Designing a minibinder for a PilZ domain-containing protein

The site on this PilZ domain-containing protein, from an unclassified Roseateles, poses a mixed chemical problem. Its strands display greasy leucine, alanine and valine side chains alongside charged and polar ones. A binder that covers the greasy surface must also accommodate neighbours that would otherwise be surrounded by water. The structures and binding effects described here all come from computation, and none has been measured.

Target sequence: MSTEKDDRRSGSRQVLRTKAQLLFQEGLLLEARTLNLSISGMAIVADGPVAPGTTFALRCFLPVAGSKVELVTQARVVHSIFSNAEGGFAIGIVFVKPSVEVLSLISRALGASR

Starting binder, 88 residues: MSKEQKELAKKAKKLLKKIAKKKGVKIMKKGIRALILEDGIFVFVDFDKKGNIVSVSIGINASPDEEKLSKEEKELLKILKKLKKLLQ

At the start, the binder's first strand lays Ile32, Ala34 and Ile36 across the target's Gln21, Leu23, Gln25 and Leu29. Its second strand presents Phe42, Phe44 and Asp46 to the region around the target's Ala57, Arg59 and Val72. At each step, a script makes one swap in the working design, meaning the best binder so far, and the variant is compared with that design.

Step 1. Q: Say we engineered A34Q into the binder. Is the prediction a gain, a loss, or no real change in binding? A: A loss. Ala34, on the binder's first strand, rests against the target's Leu23. Glutamine keeps that contact and also reaches the target's Leu29, while the binder's Val25 loses touch with the target's Gly27. A polar amide probably sits poorly against these leucines, so the longer reach brings no benefit. Alanine stays.

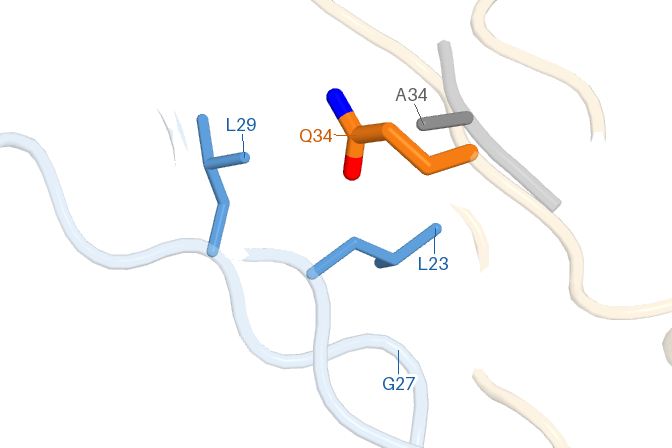
The A34Q swap near the target's Leu23, Gly27 and Leu29, with the old side chain in gray, the new one in orange and target residues in blue. Here and below, any dashes link polar atoms that lie close in one sampled model; the text counts only contacts that most of the models share.

Step 2. Q: Any predicted binding penalty from F44V? A: Yes, a large one. From the binder's second strand, the Phe44 ring spans the target's Leu23, Ala57, Arg59 and Val72. Valine only grazes Arg59. Elsewhere, the binder's Ile32 leaves the target's Gln21, and the salt bridge from the binder's Lys84 to the target's Glu70 disappears. Valine is hydrophobic and suits a strand, but it seems much too short to cover this patch. The swap is dropped.

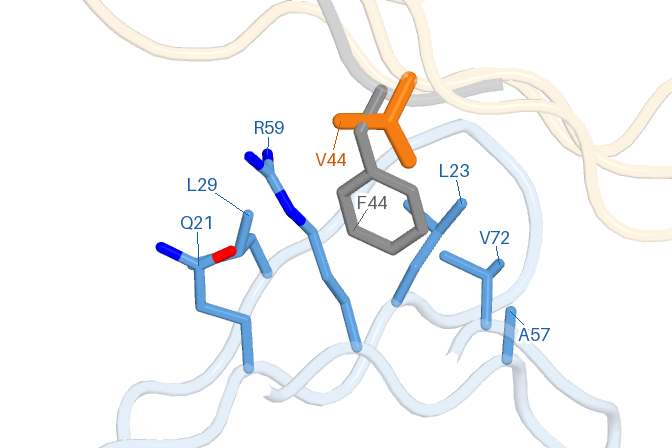
F44V shown with the target's Gln21, Leu23, Leu29, Ala57, Arg59 and Val72.

Step 3. Q: Is modelled binding to the target lower or higher after V25A? A: Neither; it is essentially the same. Val25, in a binder loop, leans on the target's Gly27, whereas alanine makes no lasting contact. Glycine offers little surface to bury, which may be why the contact is so cheap to lose. With nothing gained, the working design keeps valine.

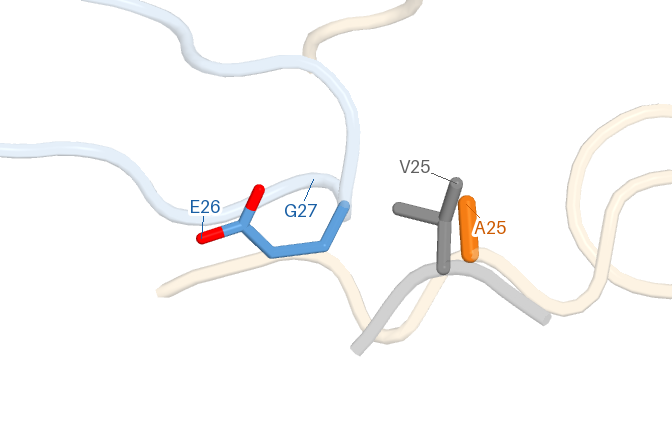
V25A beside the target's Glu26 and Gly27.

Step 4. Q: If the working design acquires F42L, which way is binding expected to move? A: Probably nowhere; it stays flat. Phe42, on the binder's second strand, lies against the target's Ala57, Val72, Thr73 and Gln74. Leucine reaches the same residues, and the binder's Ile36 picks up a contact with the target's Ala57. An aliphatic side chain apparently serves as well here as an aromatic ring. The swap is not carried forward.

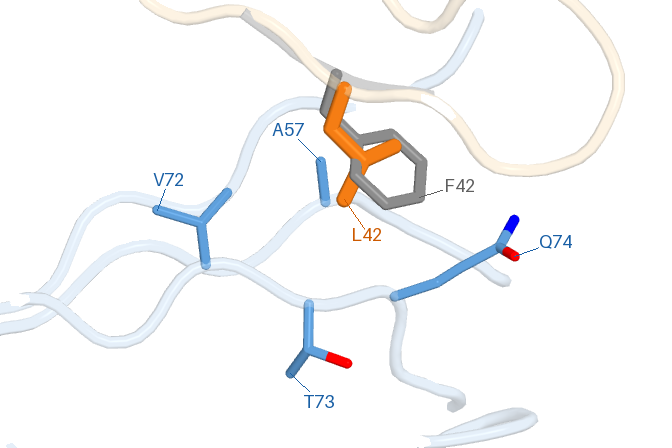
F42L with the target's Ala57, Val72, Thr73 and Gln74.

Step 5. Q: Is the F42M variant predicted to bind the target more strongly? A: Yes, it appears to. Methionine keeps phenylalanine's contacts with the target's Ala57, Thr73 and Gln74 but gives up Val72, so the contacts alone do not explain the gain. One possibility is that a flexible, unbranched side chain settles more comfortably on this partly polar surface than either phenylalanine or leucine. F42M joins the working design.

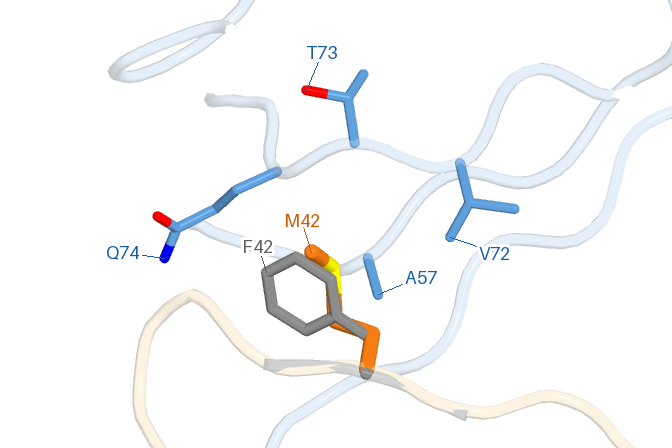
F42M with the target's Ala57, Val72, Thr73 and Gln74.

Step 6. Q: Suppose we put A62S into the binder. Does computed binding show a gain, a loss, or no real change? A: No real change. Ala62, in a binder loop, forms a main-chain hydrogen bond with the main chain of the target's Lys97. Serine preserves it and adds a side-chain hydrogen bond to the Lys97 backbone, while the binder's Val25 gains contact with the target's Glu26. The new bond may merely replace one that water would supply. Alanine is retained.

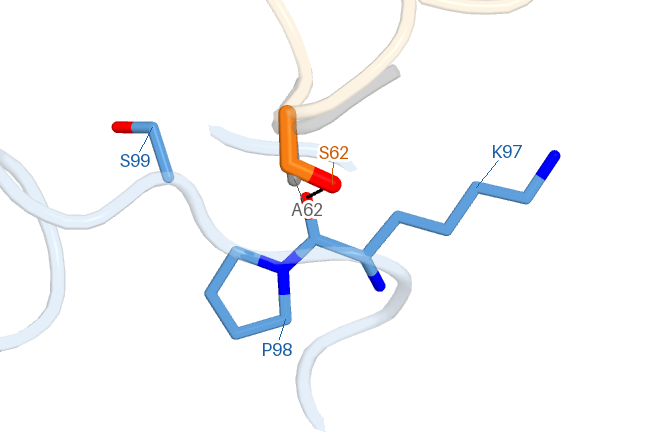
A62S next to the target's Lys97, Pro98 and Ser99.

Step 7. Q: Does D46K carry a predicted binding penalty? A: Yes, it does. Asp46, on the binder's second strand, forms a salt bridge with the target's Arg59. Lysine finds no stable partner on the target. Losing the ion pair is the likely cost, and placing a positive charge near arginine may add to it. The working design keeps aspartate.

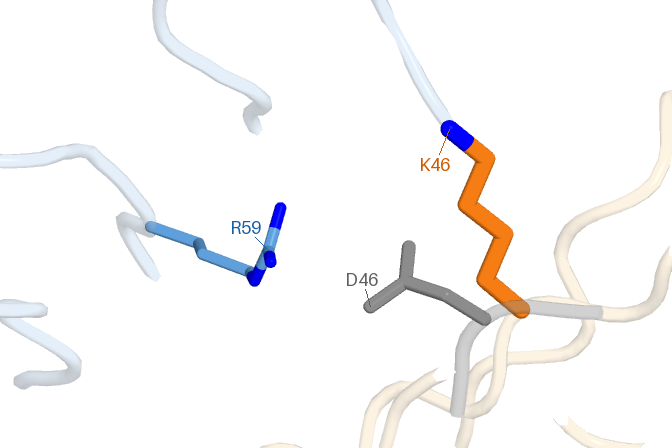
D46K and the target's Arg59.

Step 8. Q: After F44D, is predicted binding lower or higher? A: Much lower. With aspartate replacing the binder's ring over the target's Leu23, Ala57, Arg59 and Val72, the complex has no reliably predicted arrangement, so new contacts cannot be assigned. A carboxylate could in principle pair with Arg59, but it is small and costly to strip of water, and probably cannot stand in for a broad nonpolar surface. The swap is discarded.

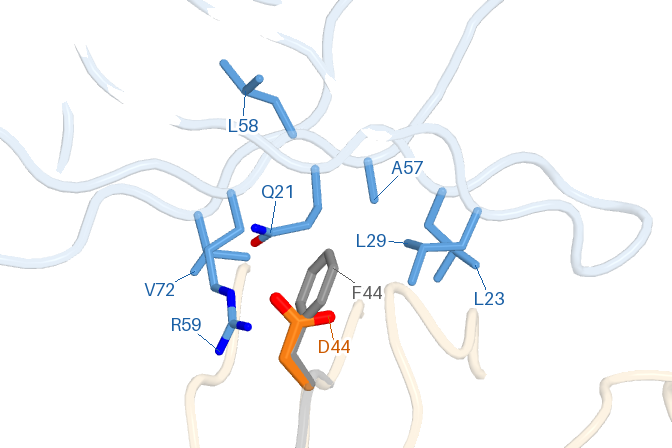
F44D laid onto the working design's pose, with target residues including Leu23, Ala57, Arg59 and Val72.

Step 9. Q: Were the working design to acquire F44L, which direction would modelled binding take? A: Downward, most likely. Leucine still lies against the target's Arg59 but loses the ring's contacts with Leu23, Ala57 and Val72. The binder's Met42 now touches the target's Val72, and its Val25 touches Glu26, without making up the difference. The penalty is milder than with valine or aspartate, which suggests that nonpolar bulk helps but leucine offers too little reach. Phe44 stays.

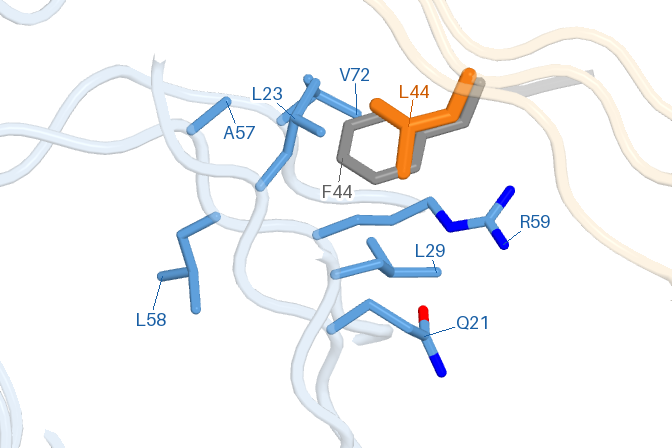
F44L among target residues including Leu23, Ala57, Arg59 and Val72.

Step 10. Q: Is the V25I variant expected to bind more strongly? A: No, it appears comparable. Isoleucine sits against the target's Gly27 just as the binder's valine does, and its extra carbon finds no new partner. Together with the alanine result, this suggests that the size of a small or medium nonpolar side chain matters little at this loop position. The working design is unchanged.

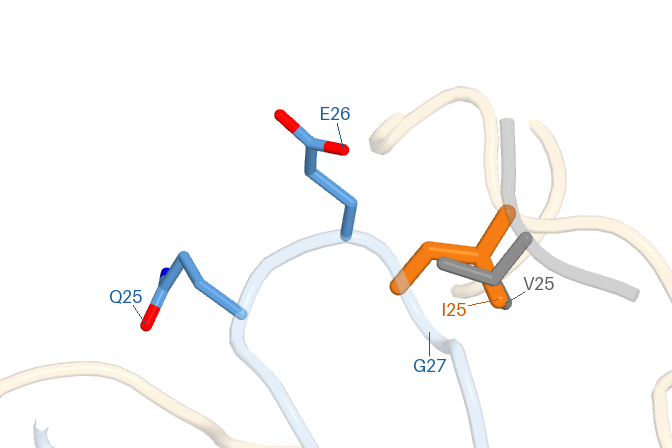
V25I near the target's Gln25, Glu26 and Gly27.

Step 11. Q: Say we built D46E into the binder. Gain, loss, or no real change in predicted binding? A: A loss. Glutamate has the same charge as the binder's Asp46, yet the salt bridge to the target's Arg59 is gone and no lasting contact replaces it. The extra methylene probably moves the carboxylate out of position. Since lysine also loses the bridge, the site seems to need both a negative charge and aspartate's short reach. Asp46 remains.

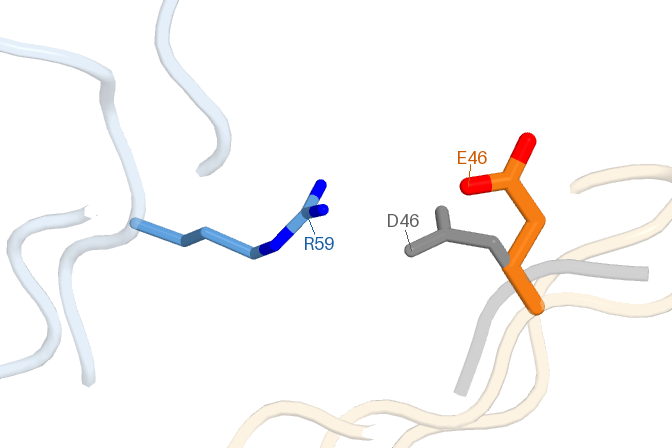
D46E and the target's Arg59.

Step 12. Q: Any modelled binding penalty from A34Q, now that the binder carries Met42? A: Yes, a penalty again. Where the binder's alanine sits against the target's Leu23, glutamine this time only brushes it. The binder's Ile32 also loses the target's Leu29, although Val25 gains contact with the target's Glu26. The details differ from step 1, but both results suggest that a long polar side chain fits badly here and disturbs neighbouring contacts. Alanine is kept.

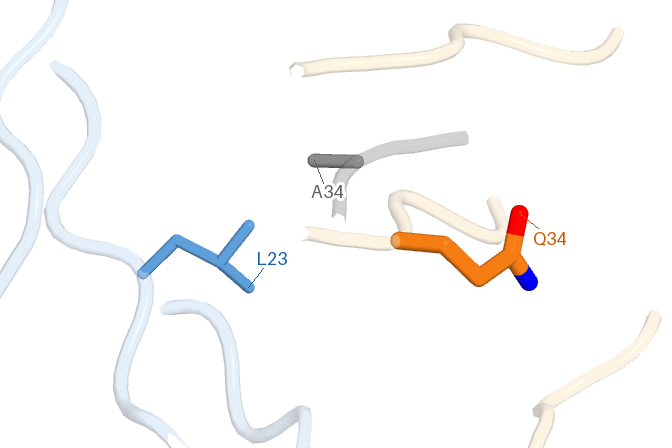
A34Q in the Met42 design, shown with the target's Leu23.

Step 13. Q: Is computed binding lower or higher after K29R? A: Neither; it is about level. In the working design, the binder's loop residue Lys29 lies against the target's Leu29 and hydrogen-bonds to its backbone. Arginine keeps the positive charge but holds neither contact. Their loss has little apparent cost, so they may contribute little to begin with. The swap is not adopted.

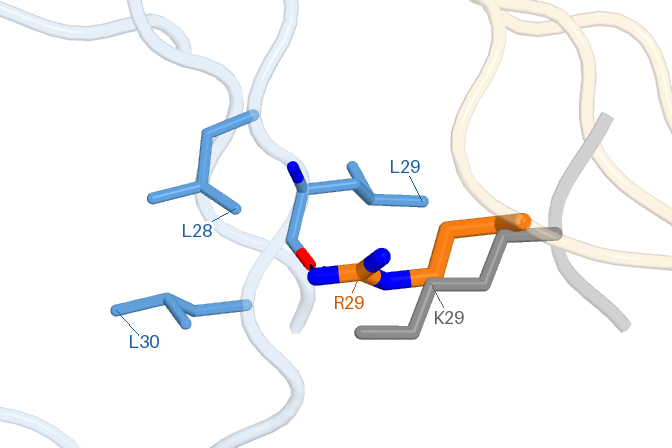
The binder's K29R swap beside the target's Leu28, Leu29 and Leu30.

Step 14. Q: If L35W enters the working design, where is binding predicted to go? A: Down, most likely. Leu35, on the binder's first strand, makes only glancing contact with the target's Leu23, and tryptophan does no more. The contacts do not account for the decline. Side chains alternate between the faces of a strand, so this one probably points away from the face used by Ala34 and Ile36, and a bulky ring could crowd the binder's own fold. Leucine stays.

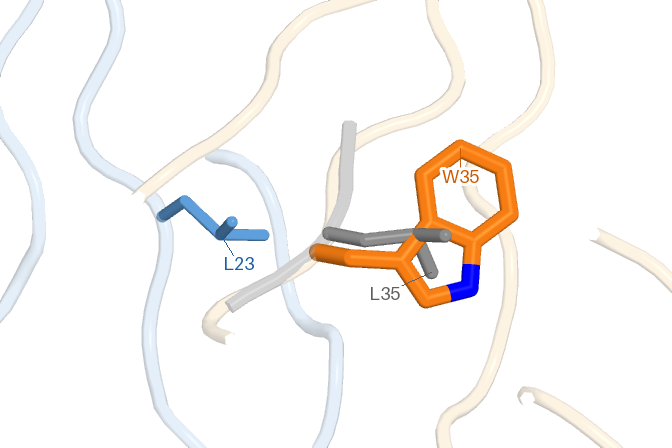
L35W with the target's Leu23.

Step 15. Q: Is the F44Q variant predicted to bind the target more strongly? A: No, it appears to bind far more weakly. Once glutamine replaces the binder's ring over the target's Leu23, Ala57, Arg59 and Val72, the binder can no longer be placed on the target with confidence. Glutamine is neutral, so charge alone is unlikely to explain the similar result with aspartate. All the swaps at this position are consistent with a need for a large, flat, nonpolar side chain. Phenylalanine is retained.

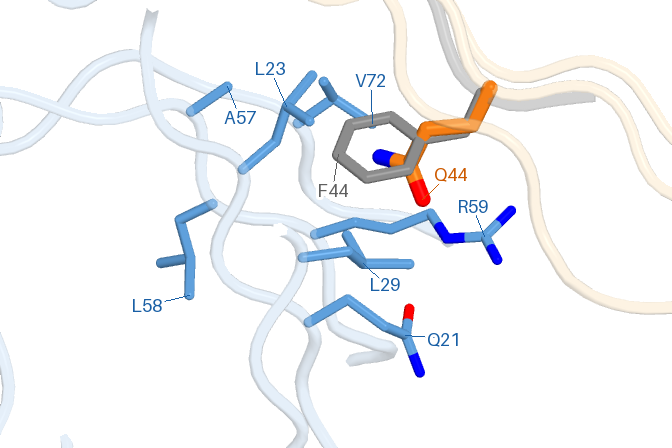
F44Q laid onto the working design's pose, with target residues including Leu23, Ala57, Arg59 and Val72.

Step 16. Q: Suppose we engineered M28R into the binder. Is the expected result a gain, a loss, or no real change in binding? A: A gain. The binder's loop residue Met28 touches the target's Leu29 in the starting design but has no persistent contact in the working design. Arginine lays its side chain against Leu29 and forms a salt bridge with the target's Glu31. Nearby, the binder's Val25 meets the target's Glu26, and the binder's Lys26 makes a main-chain hydrogen bond with that same residue. Arginine's hydrocarbon stem and charged tip plausibly suit a leucine beside a glutamate, and may steady the loop. M28R joins the working design.

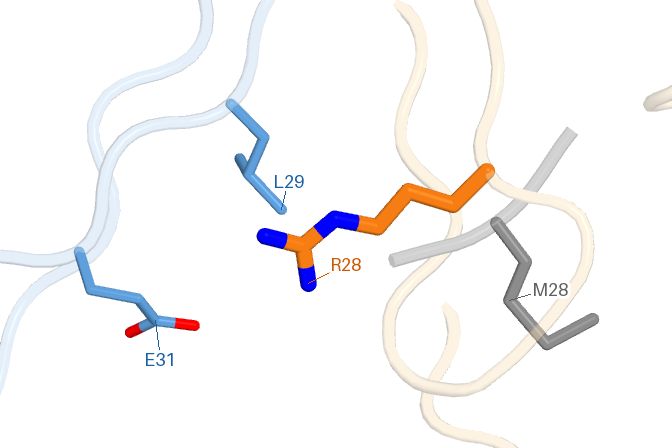
M28R with the target's Leu29 and Glu31.

The best design overall carries F42M and M28R. It is predicted to bind far better than the starting binder, and its interface is modelled with confidence.

Final binder: MSKEQKELAKKAKKLLKKIAKKKGVKIRKKGIRALILEDGIMVFVDFDKKGNIVSVSIGINASPDEEKLSKEEKELLKILKKLKKLLQ

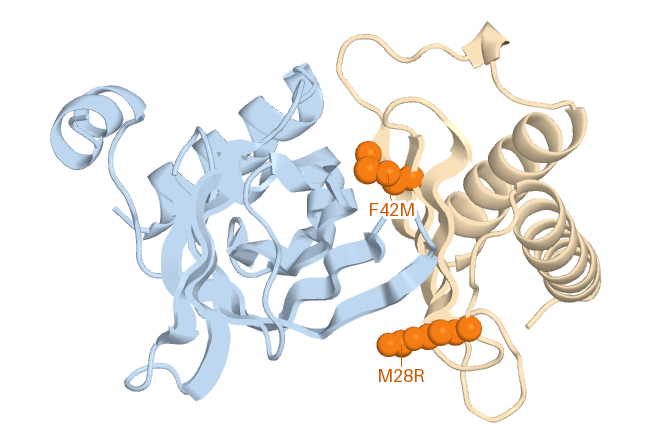
The whole final complex, with the target in pale blue, the binder in pale orange and the side chains that differ from the start as orange spheres.

What does this target want from a binder? Above all, the predictions favor phenylalanine at binder position 44, covering the target's Leu23, Ala57, Arg59 and Val72. At position 42 they favor methionine over phenylalanine or leucine, and at position 34 a small alanine against the target's Leu23. Around this nonpolar centre, they favor well-placed charges, with the binder's Asp46 paired to the target's Arg59 and its Arg28 to the target's Glu31.

The final model also has the binder's Ile32 and Ile36 against the target's Leu29 and Leu23, respectively. Its Ser57 hydrogen-bonds to the target's Arg59, its Asn61 does so to Gln74, and its Lys84 pairs with Glu70, though no swap tests these positions directly. Binder positions 25, 29 and 62 tolerate the modest changes tried without predicted benefit. The predictions argue against smaller or polar side chains at 44, glutamine at 34, tryptophan at 35, and either lengthening or reversing the charged side chain at 46.